# Changing a minibinder's interface with a SpoVT-AbrB domain protein

The binder covered an exposed strand edge on its target, a SpoVT-AbrB domain-containing protein from Bacillaceae, along with nearby hydrophobic side chains, charged loops and part of a helix.

Target sequence: MYTKNYSVPVELNKAIDMIIECTVSTRFTVRIPKLIREILSISPGDLVNVGFSNNQEALLISKAIHDTIDNKIIVSKSNIITIPVELRRYLNIKRGDQFKIYNINNRIMVLMKKK

Starting minibinder, 89 residues: DDDDDLDLYVFFRVNGKRLERFKAHIDDEDDEDESIDELIRWYVRIAVNEGKKAGATEYKYKVVDDPDLDWEEVEDEVEDIEWITIDDE

The two are predicted to dock like this:
Amino acid sequence: MYTKNYSVPVELNKAIDMIIECTVSTRFTVRIPKLIREILSISPGDLVNVGFSNNQEALLISKAIHDTIDNKIIVSKSNIITIPVELRRYLNIKRGDQFKIYNINNRIMVLMKKK
Amino acid sequence: DDDDDLDLYVFFRVNGKRLERFKAHIDDEDDEDESIDELIRWYVRIAVNEGKKAGATEYKYKVVDDPDLDWEEVEDEVEDIEWITIDDE
């Protein structure tokens, strides 16, 4: 079994607007803003999970759980993460798309695509 | 330059059963003092250390320059690459 379920159950109604935006690069990466890195304790070399919400409208990034290794993304030296190709295709994410950033419980960075 | 950027894929298995995989973006602009080979080794070391903690016994990896390859496509490219044993001390 190759593919894992990227859907993560979350309470989006608890998301707090961080009043920060990010943009998808030409290589389908996003840079994690400093405020978000501080709140989530994310540093270069750390592992994060990248998934999507049950309603399939939000990307979800969180520090990886230690006892699984599936679909983890290593935070680059420039604090950049890649969006897995499978997620990019499933959510129809395009180069240059802009996202508003929210946070849930200081554990989950939520990216909502701007219209 | 974005066309010099690379993606690292690391594959793991435990007792002949495949564990899943790590992915990392490698940006050559991050590295004024390190070669691309040194960056690759740094990411591979991180991945292998985490795989070992999760019980992986073997790994292999591939660095690709095409950002549109998914996990299945990369795995097909590495099918013939030998698995490397994660050593215990």

All structures and binding effects described here were predicted computationally, and none was measured. Each round made its changes to the best design so far.

## Round 1: Ala47Phe/Trp71Lys

Ala47Phe/Trp71Lys was predicted to be harmful. In the binder's first helix, Phe47 reached target Leu47 and Ile74, but binder Phe22 lost its contact with that leucine, suggesting competition for space. Lys71 kept the backbone hydrogen bond to target Glu86.

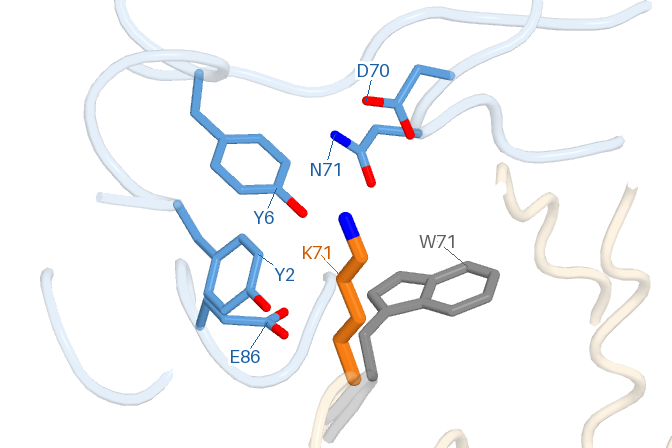
Trp71Lys is shown with the old side chain gray, the new one orange and target residues, including Tyr6, Asn71 and Glu86, blue. Here and below, any dashes link polar atoms that lie close in one sampled model; the discussion ignores those that don't recur across predictions.

## Round 2: Lys23Leu/Asp30Glu/Glu50Phe

Lys23Leu/Asp30Glu/Glu50Phe ranked far worse. Originally, Lys23 lay against target Ile73 and Thr82, Asp30 hydrogen-bonded to target Ser78, and Glu50 touched target Leu47. The variant could not be placed reliably, leaving the cause unresolved.

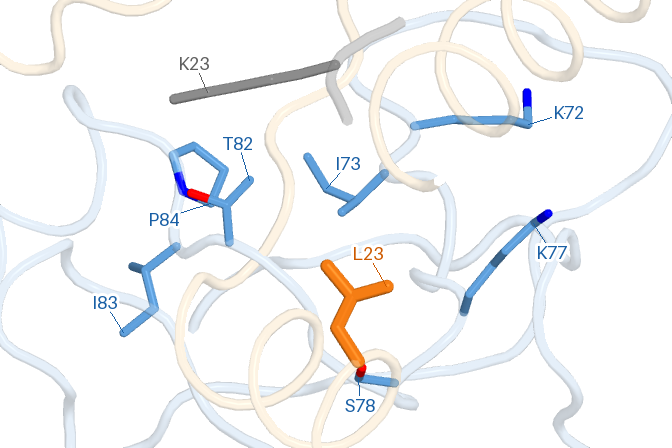
Lys23Leu is overlaid on the earlier design's pose near target Lys72, Ile73 and Thr82.

## Round 3: Phe12Met/Ala24Glu/Asp68Leu

Predicted affinity was much lower with Phe12Met/Ala24Glu/Asp68Leu, and no dependable complex emerged. Phe12 and Ala24 had rested on target Ile69 and Ile74, respectively, while Asp68 paired with target Arg88. Placing a charge beside an isoleucine and removing a salt bridge could both have been costly.

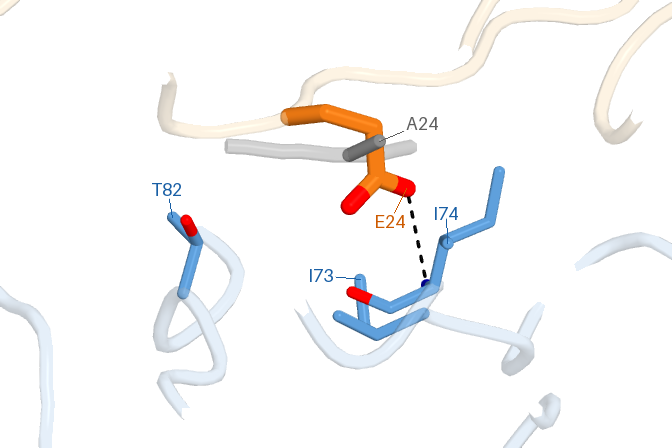
Ala24Glu appears with target Ile73, Ile74 and Thr82.

## Round 4: His25Phe/Ala54Gln

His25Phe/Ala54Gln ranked better and was carried forward. On the binder's second strand, Phe25 kept histidine's contacts with target Thr29 and Ile80 and also reached target Arg27. Gln54 stayed against target Ile69 and added a hydrogen bond to the backbone of target Thr68. The more hydrophobic ring, the new bond or both may have helped.

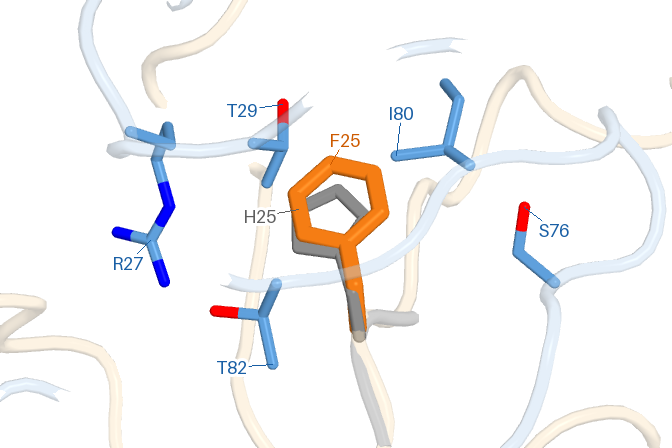
His25Phe is shown among target Arg27, Thr29 and Ile80.

## Round 5: Asp5Gln/Ala24Phe/Asp30Tyr

Asp5Gln/Ala24Phe/Asp30Tyr was predicted to be strongly deleterious. Position 5 lost its backbone hydrogen bond to target Arg27, and position 30 its bond to target Ser78. Phe24 still met target Ile74, but neighboring binder Lys23 lost backbone pairing with target Lys72, perhaps because the bulky ring disturbed the strand.

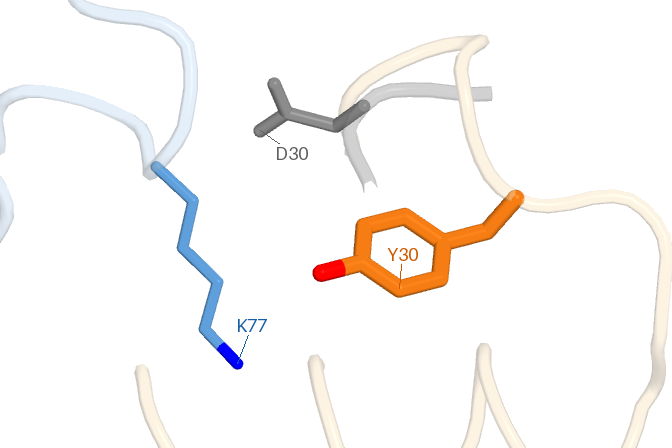
Asp30Tyr appears near target Lys77, with the old binder overlaid on the new pose.

## Round 6: Leu6His/Leu19Val

Leu6His/Leu19Val was predicted to be neutral and was not kept. Both strand positions were peripheral: His6 grazed target Arg27 as leucine had, and Val19 gave up a faint contact with target Asp70. Elsewhere, hydrogen bonds were both gained and lost.

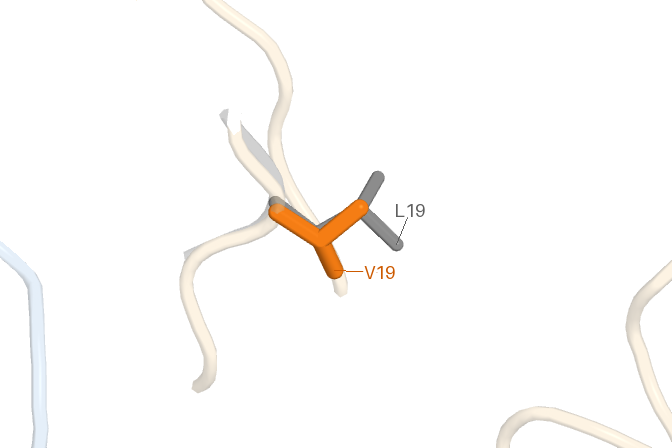
Leu19Val is shown with no target residue close enough to draw.

## Round 7: Asp68Leu/Trp71Glu

Asp68Leu/Trp71Glu ranked worse. Leucine in the binder's loop lost the salt bridge to target Arg88 and the backbone hydrogen bond to target Arg89. Glu71, in the second helix, paired with target Lys4 but sat near target Glu86, where repulsion may have offset that gain.

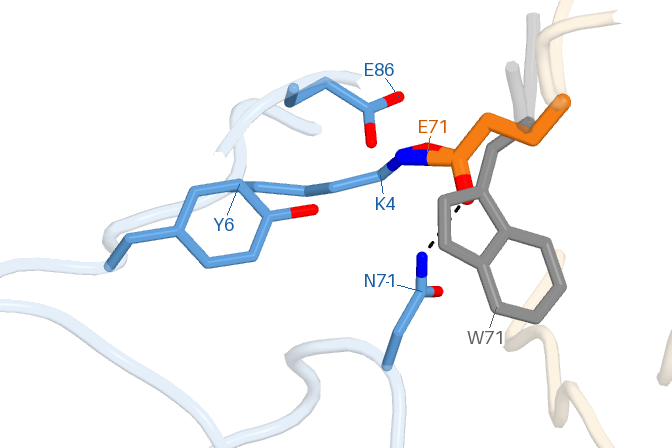
Trp71Glu is drawn with target Lys4, Tyr6, Asn71 and Glu86.

## Round 8: Asp5Asn/Asp7Ser

With Asp5Asn/Asp7Ser, predicted affinity was lower. Both changes removed negative charge from the binder's first strand beside target Arg27. Asn5 preserved the backbone hydrogen bond, but Ser7 could not replace the salt bridge, suggesting that this arginine favors an acidic partner.

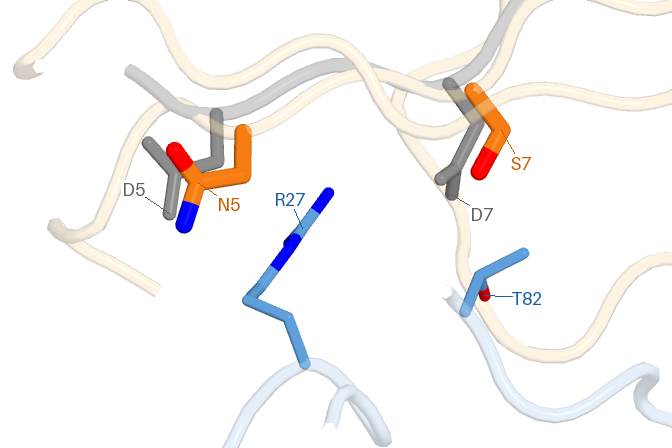
Asp5Asn/Asp7Ser appears with target Arg27 and Thr82.

## Round 9: Leu6Gln/Asp30Ser

Leu6Gln/Asp30Ser was predicted to be very harmful, and its placement on the target was uncertain. Leu6 had only brushed target Arg27, whereas Asp30 had engaged target Lys77 and Ser78. Losing that loop contact is a plausible cause, although Gln6 might also have unsettled the binder's fold.

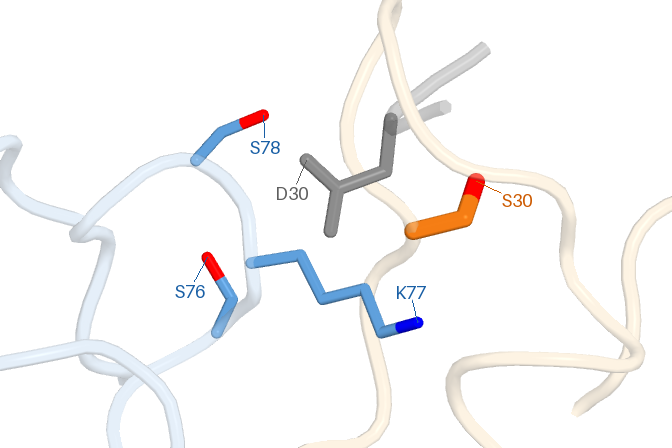
Asp30Ser is overlaid on the earlier design's pose beside target Ser76, Lys77 and Ser78.

## Round 10: Glu20Leu/Lys53Arg

Glu20Leu/Lys53Arg was predicted to be beneficial and became the best design so far. Glu20, on the second strand, had hydrogen-bonded to the backbone of target Asp70 while bringing like charges together. Leucine removed both effects, and relief from repulsion may have outweighed the lost bond. Arg53 made only glancing contact with target His66 and Asp67, but its contribution was not isolated.

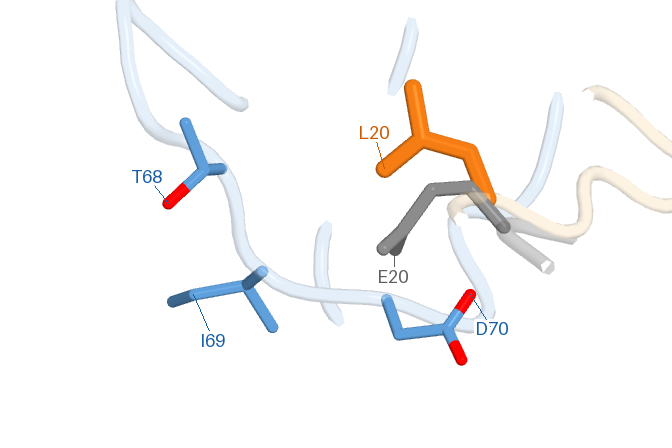
Glu20Leu is shown beside target Thr68, Ile69 and Asp70.

## Round 11: Leu6Pro/Glu34Ala/Tyr43Gln

Leu6Pro/Glu34Ala/Tyr43Gln ranked far worse. Ala34 lost a salt bridge to target Lys77. In the first helix, Gln43 lost tyrosine's hydrogen bond to that lysine's backbone and most of its packing against target Ile74 and Ser76. Proline, which lacks a backbone amide hydrogen, may also have distorted the binder's first strand.

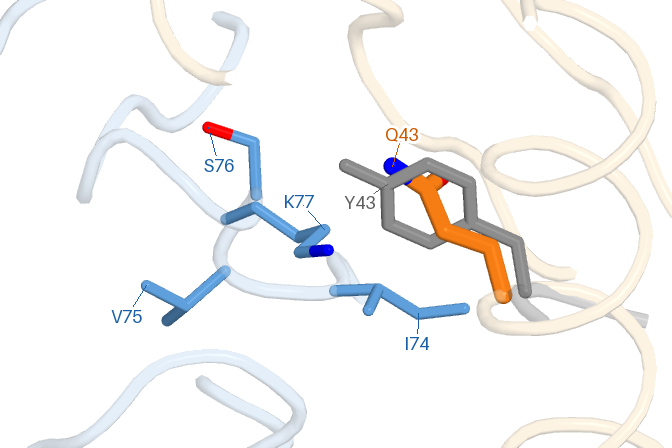
Tyr43Gln appears with target Ile74, Ser76 and Lys77.

## Round 12: Ala24Leu/Tyr43Trp

Ala24Leu/Tyr43Trp was predicted to be deleterious. Trp43 spread onto target Gly45 but, lacking tyrosine's hydroxyl, made no bond to the backbone of target Lys77. Leu24 remained on target Ile74, while binder Arg21 shifted its backbone pairing and lost a salt bridge to target Asp70. Added bulk may have compromised the fit.

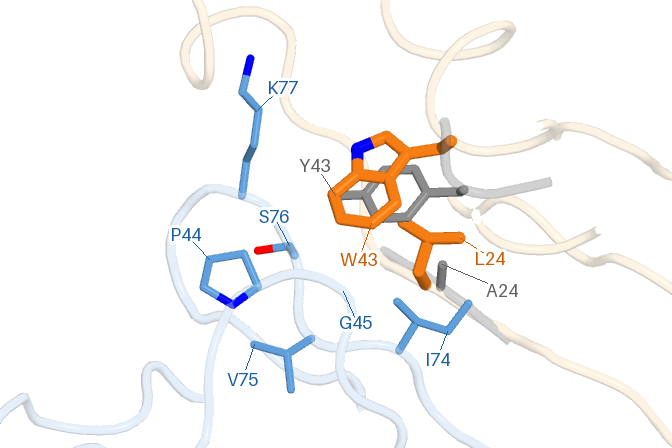
Ala24Leu/Tyr43Trp is drawn near target Gly45, Ile74, Ser76 and Lys77.

## Round 13: Leu19Val

Leu19Val gave higher predicted affinity and was retained. The contacts did not explain this, since either residue only skimmed target Asp70. Valine generally suits strands, but the same change brought no gain in round 6, when it came with Leu6His and preceded Glu20Leu/Lys53Arg. Its effect may depend on context.

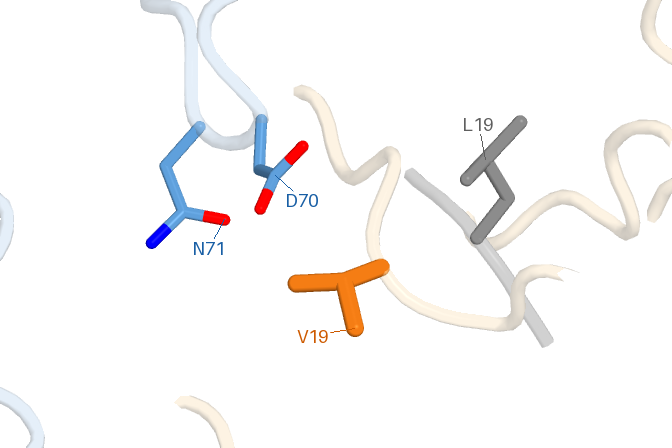
Leu19Val is shown near target Asp70 and Asn71.

## Round 14: Ala24Leu/Phe25Arg/Ile46Ser

Predicted affinity fell sharply with Ala24Leu/Phe25Arg/Ile46Ser. Leu24 still touched target Ile74, but Ser46 lost isoleucine's packing against target Gly45 and Ile74. Arg25 bonded to the backbone of target Arg27 while leaving target Ile80, and binder Asp7 lost its salt bridge. Polar replacements probably suited this largely hydrophobic surface poorly.

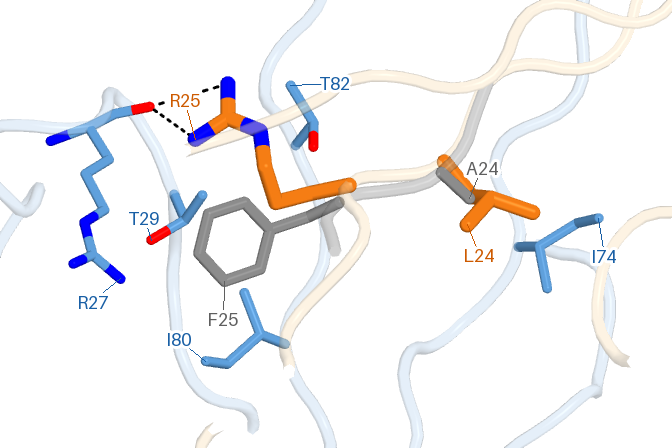
Ala24Leu/Phe25Arg appears with target Arg27, Thr29, Ile74 and Ile80.

## Round 15: Lys23Leu/Phe25His

Lys23Leu/Phe25His was predicted to be harmless but was not adopted. Leu23 preserved backbone pairing with target Lys72 and Ile74 and packing against target Ile73 and Thr82, so lysine's charge seemed dispensable. His25 kept the contacts with target Thr29 and Ile80, a reason not to credit phenylalanine alone for round 4.

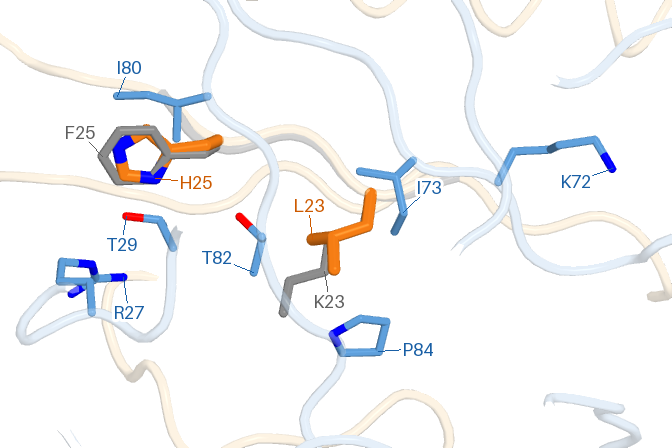
Lys23Leu/Phe25His is shown with target Thr29, Ile73, Ile80 and Thr82.

## Round 16: Asp5Tyr/Glu50Ala/Val64Ile

Asp5Tyr/Glu50Ala/Val64Ile ranked worse. Tyr5 lay against target Arg27 without the backbone hydrogen bond, and the short Ala50 scarcely reached target Leu47. Either loss could have mattered. Position 64, on the third strand, had little target contact to lose.

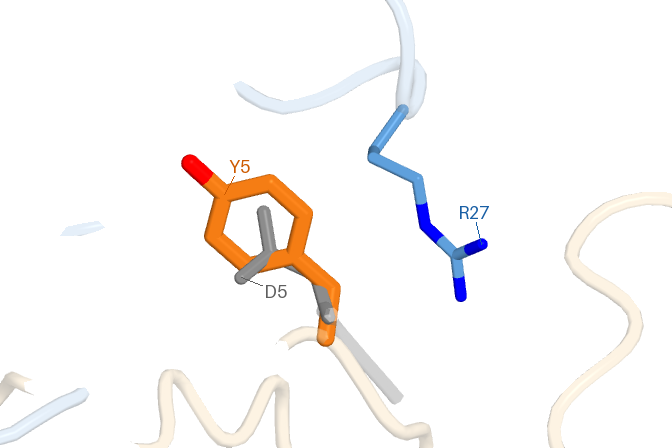
Asp5Tyr is drawn beside target Arg27.

## Round 17: Asp5Gln/Ala24Val/Glu50Arg

Asp5Gln/Ala24Val/Glu50Arg was predicted to be helpful and was kept. Gln5 held the backbone bond to target Arg27, unlike in round 5. Val24 touched target Ser76 as well as Ile74, although binder Tyr43 and Ile46 lost contact with that isoleucine. Arg50 stayed on target Leu47 and hydrogen-bonded to the backbone of target Gly45. Valine's modest bulk and arginine's long reach may both have contributed.

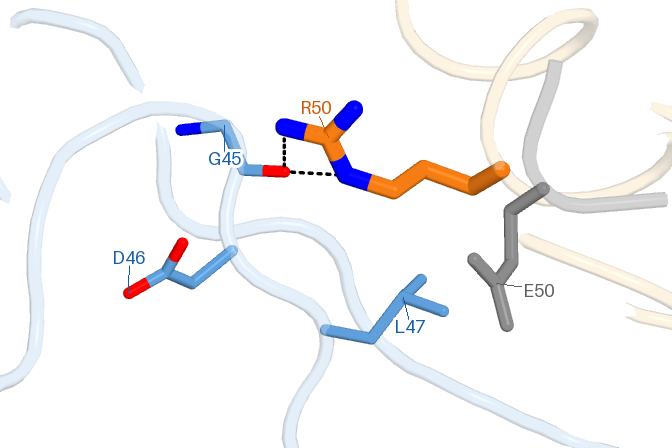
Glu50Arg appears with target Gly45, Asp46 and Leu47.

## Round 18: Asp68Asn

Asp68Asn ranked about the same and was not carried forward. The amide replaced the salt bridge to target Arg88 with a hydrogen bond, and the backbone bond to target Arg89 survived. Hydrogen bonding therefore seemed sufficient here, even without a charge.

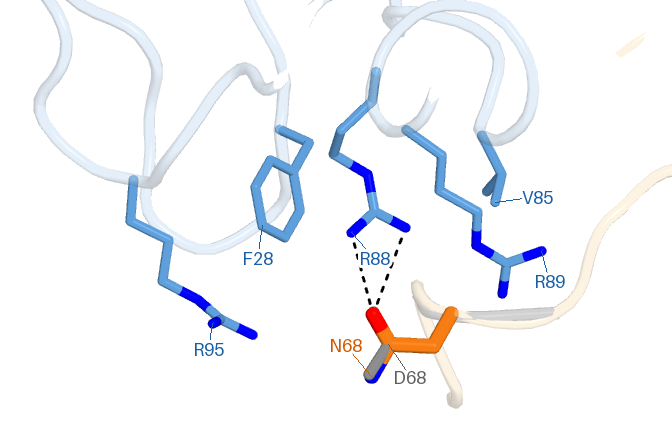
Asp68Asn is shown near target Val85, Arg88 and Arg89.

## Round 19: Asp2Glu

Asp2Glu was predicted to be neutral, so aspartate stayed. Near the binder's N-terminus, Asp2 had only grazed target Thr26, and Glu2 found no lasting partner, consistent with a peripheral role.

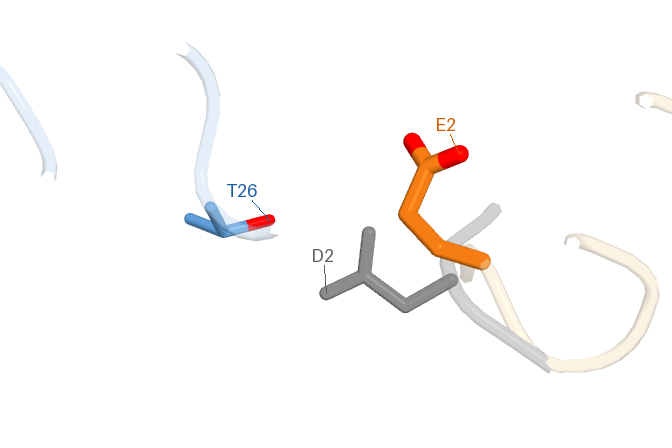
Asp2Glu is drawn with target Thr26.

## The resulting design

The best design overall came from round 17 and ranked far better than the start, with a confidently predicted interface. It carried Asp5Gln/Leu19Val/Glu20Leu/Ala24Val/His25Phe/Glu50Arg/Lys53Arg/Ala54Gln.

Final sequence: DDDDQLDLYVFFRVNGKRVLRFKVFIDDEDDEDESIDELIRWYVRIAVNRGKRQGATEYKYKVVDDPDLDWEEVEDEVEDIEWITIDDE

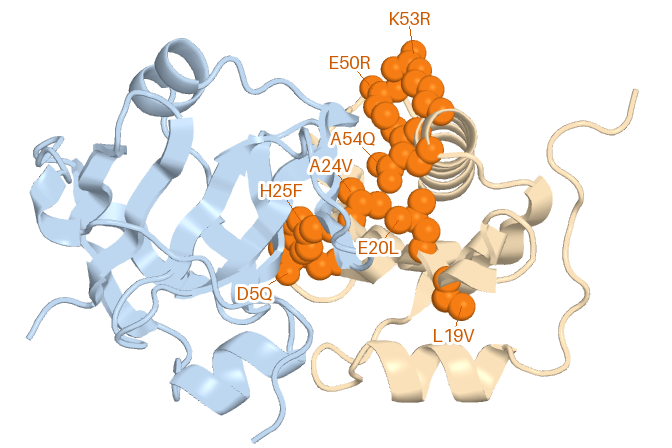
The final complex shows the target in pale blue and the binder in pale orange, with side chains that differ from the start as orange spheres.

## What this target wants from a binder

The predictions favored a binder strand whose positions 21 and 23 pair with the backbone of target Asp70, Lys72 and Ile74. Along it, they accepted lysine or leucine at 23 and favored a small hydrophobic residue at 24, a ring at 25 against target Thr29 and Ile80, and an uncharged residue at 20. Valine at 19 was the only predicted gain isolated by a single change, so most other preferences remain inferences.

Around that strand, the favored designs had an acid at 7 for target Arg27, aspartate at 30 and tyrosine at 43 for target Ser76 to Ser78, isoleucine at 46, and arginine at 50 for target Gly45 and Leu47. Facing the target's helix, they retained Trp71 and accepted aspartate or asparagine at 68.

The predictions argued against charge or large side chains at binder position 24, arginine at 25, serine at 46, leucine at 68, replacing Asp30 or Tyr43, and adding an acid at 71 beside target Glu86.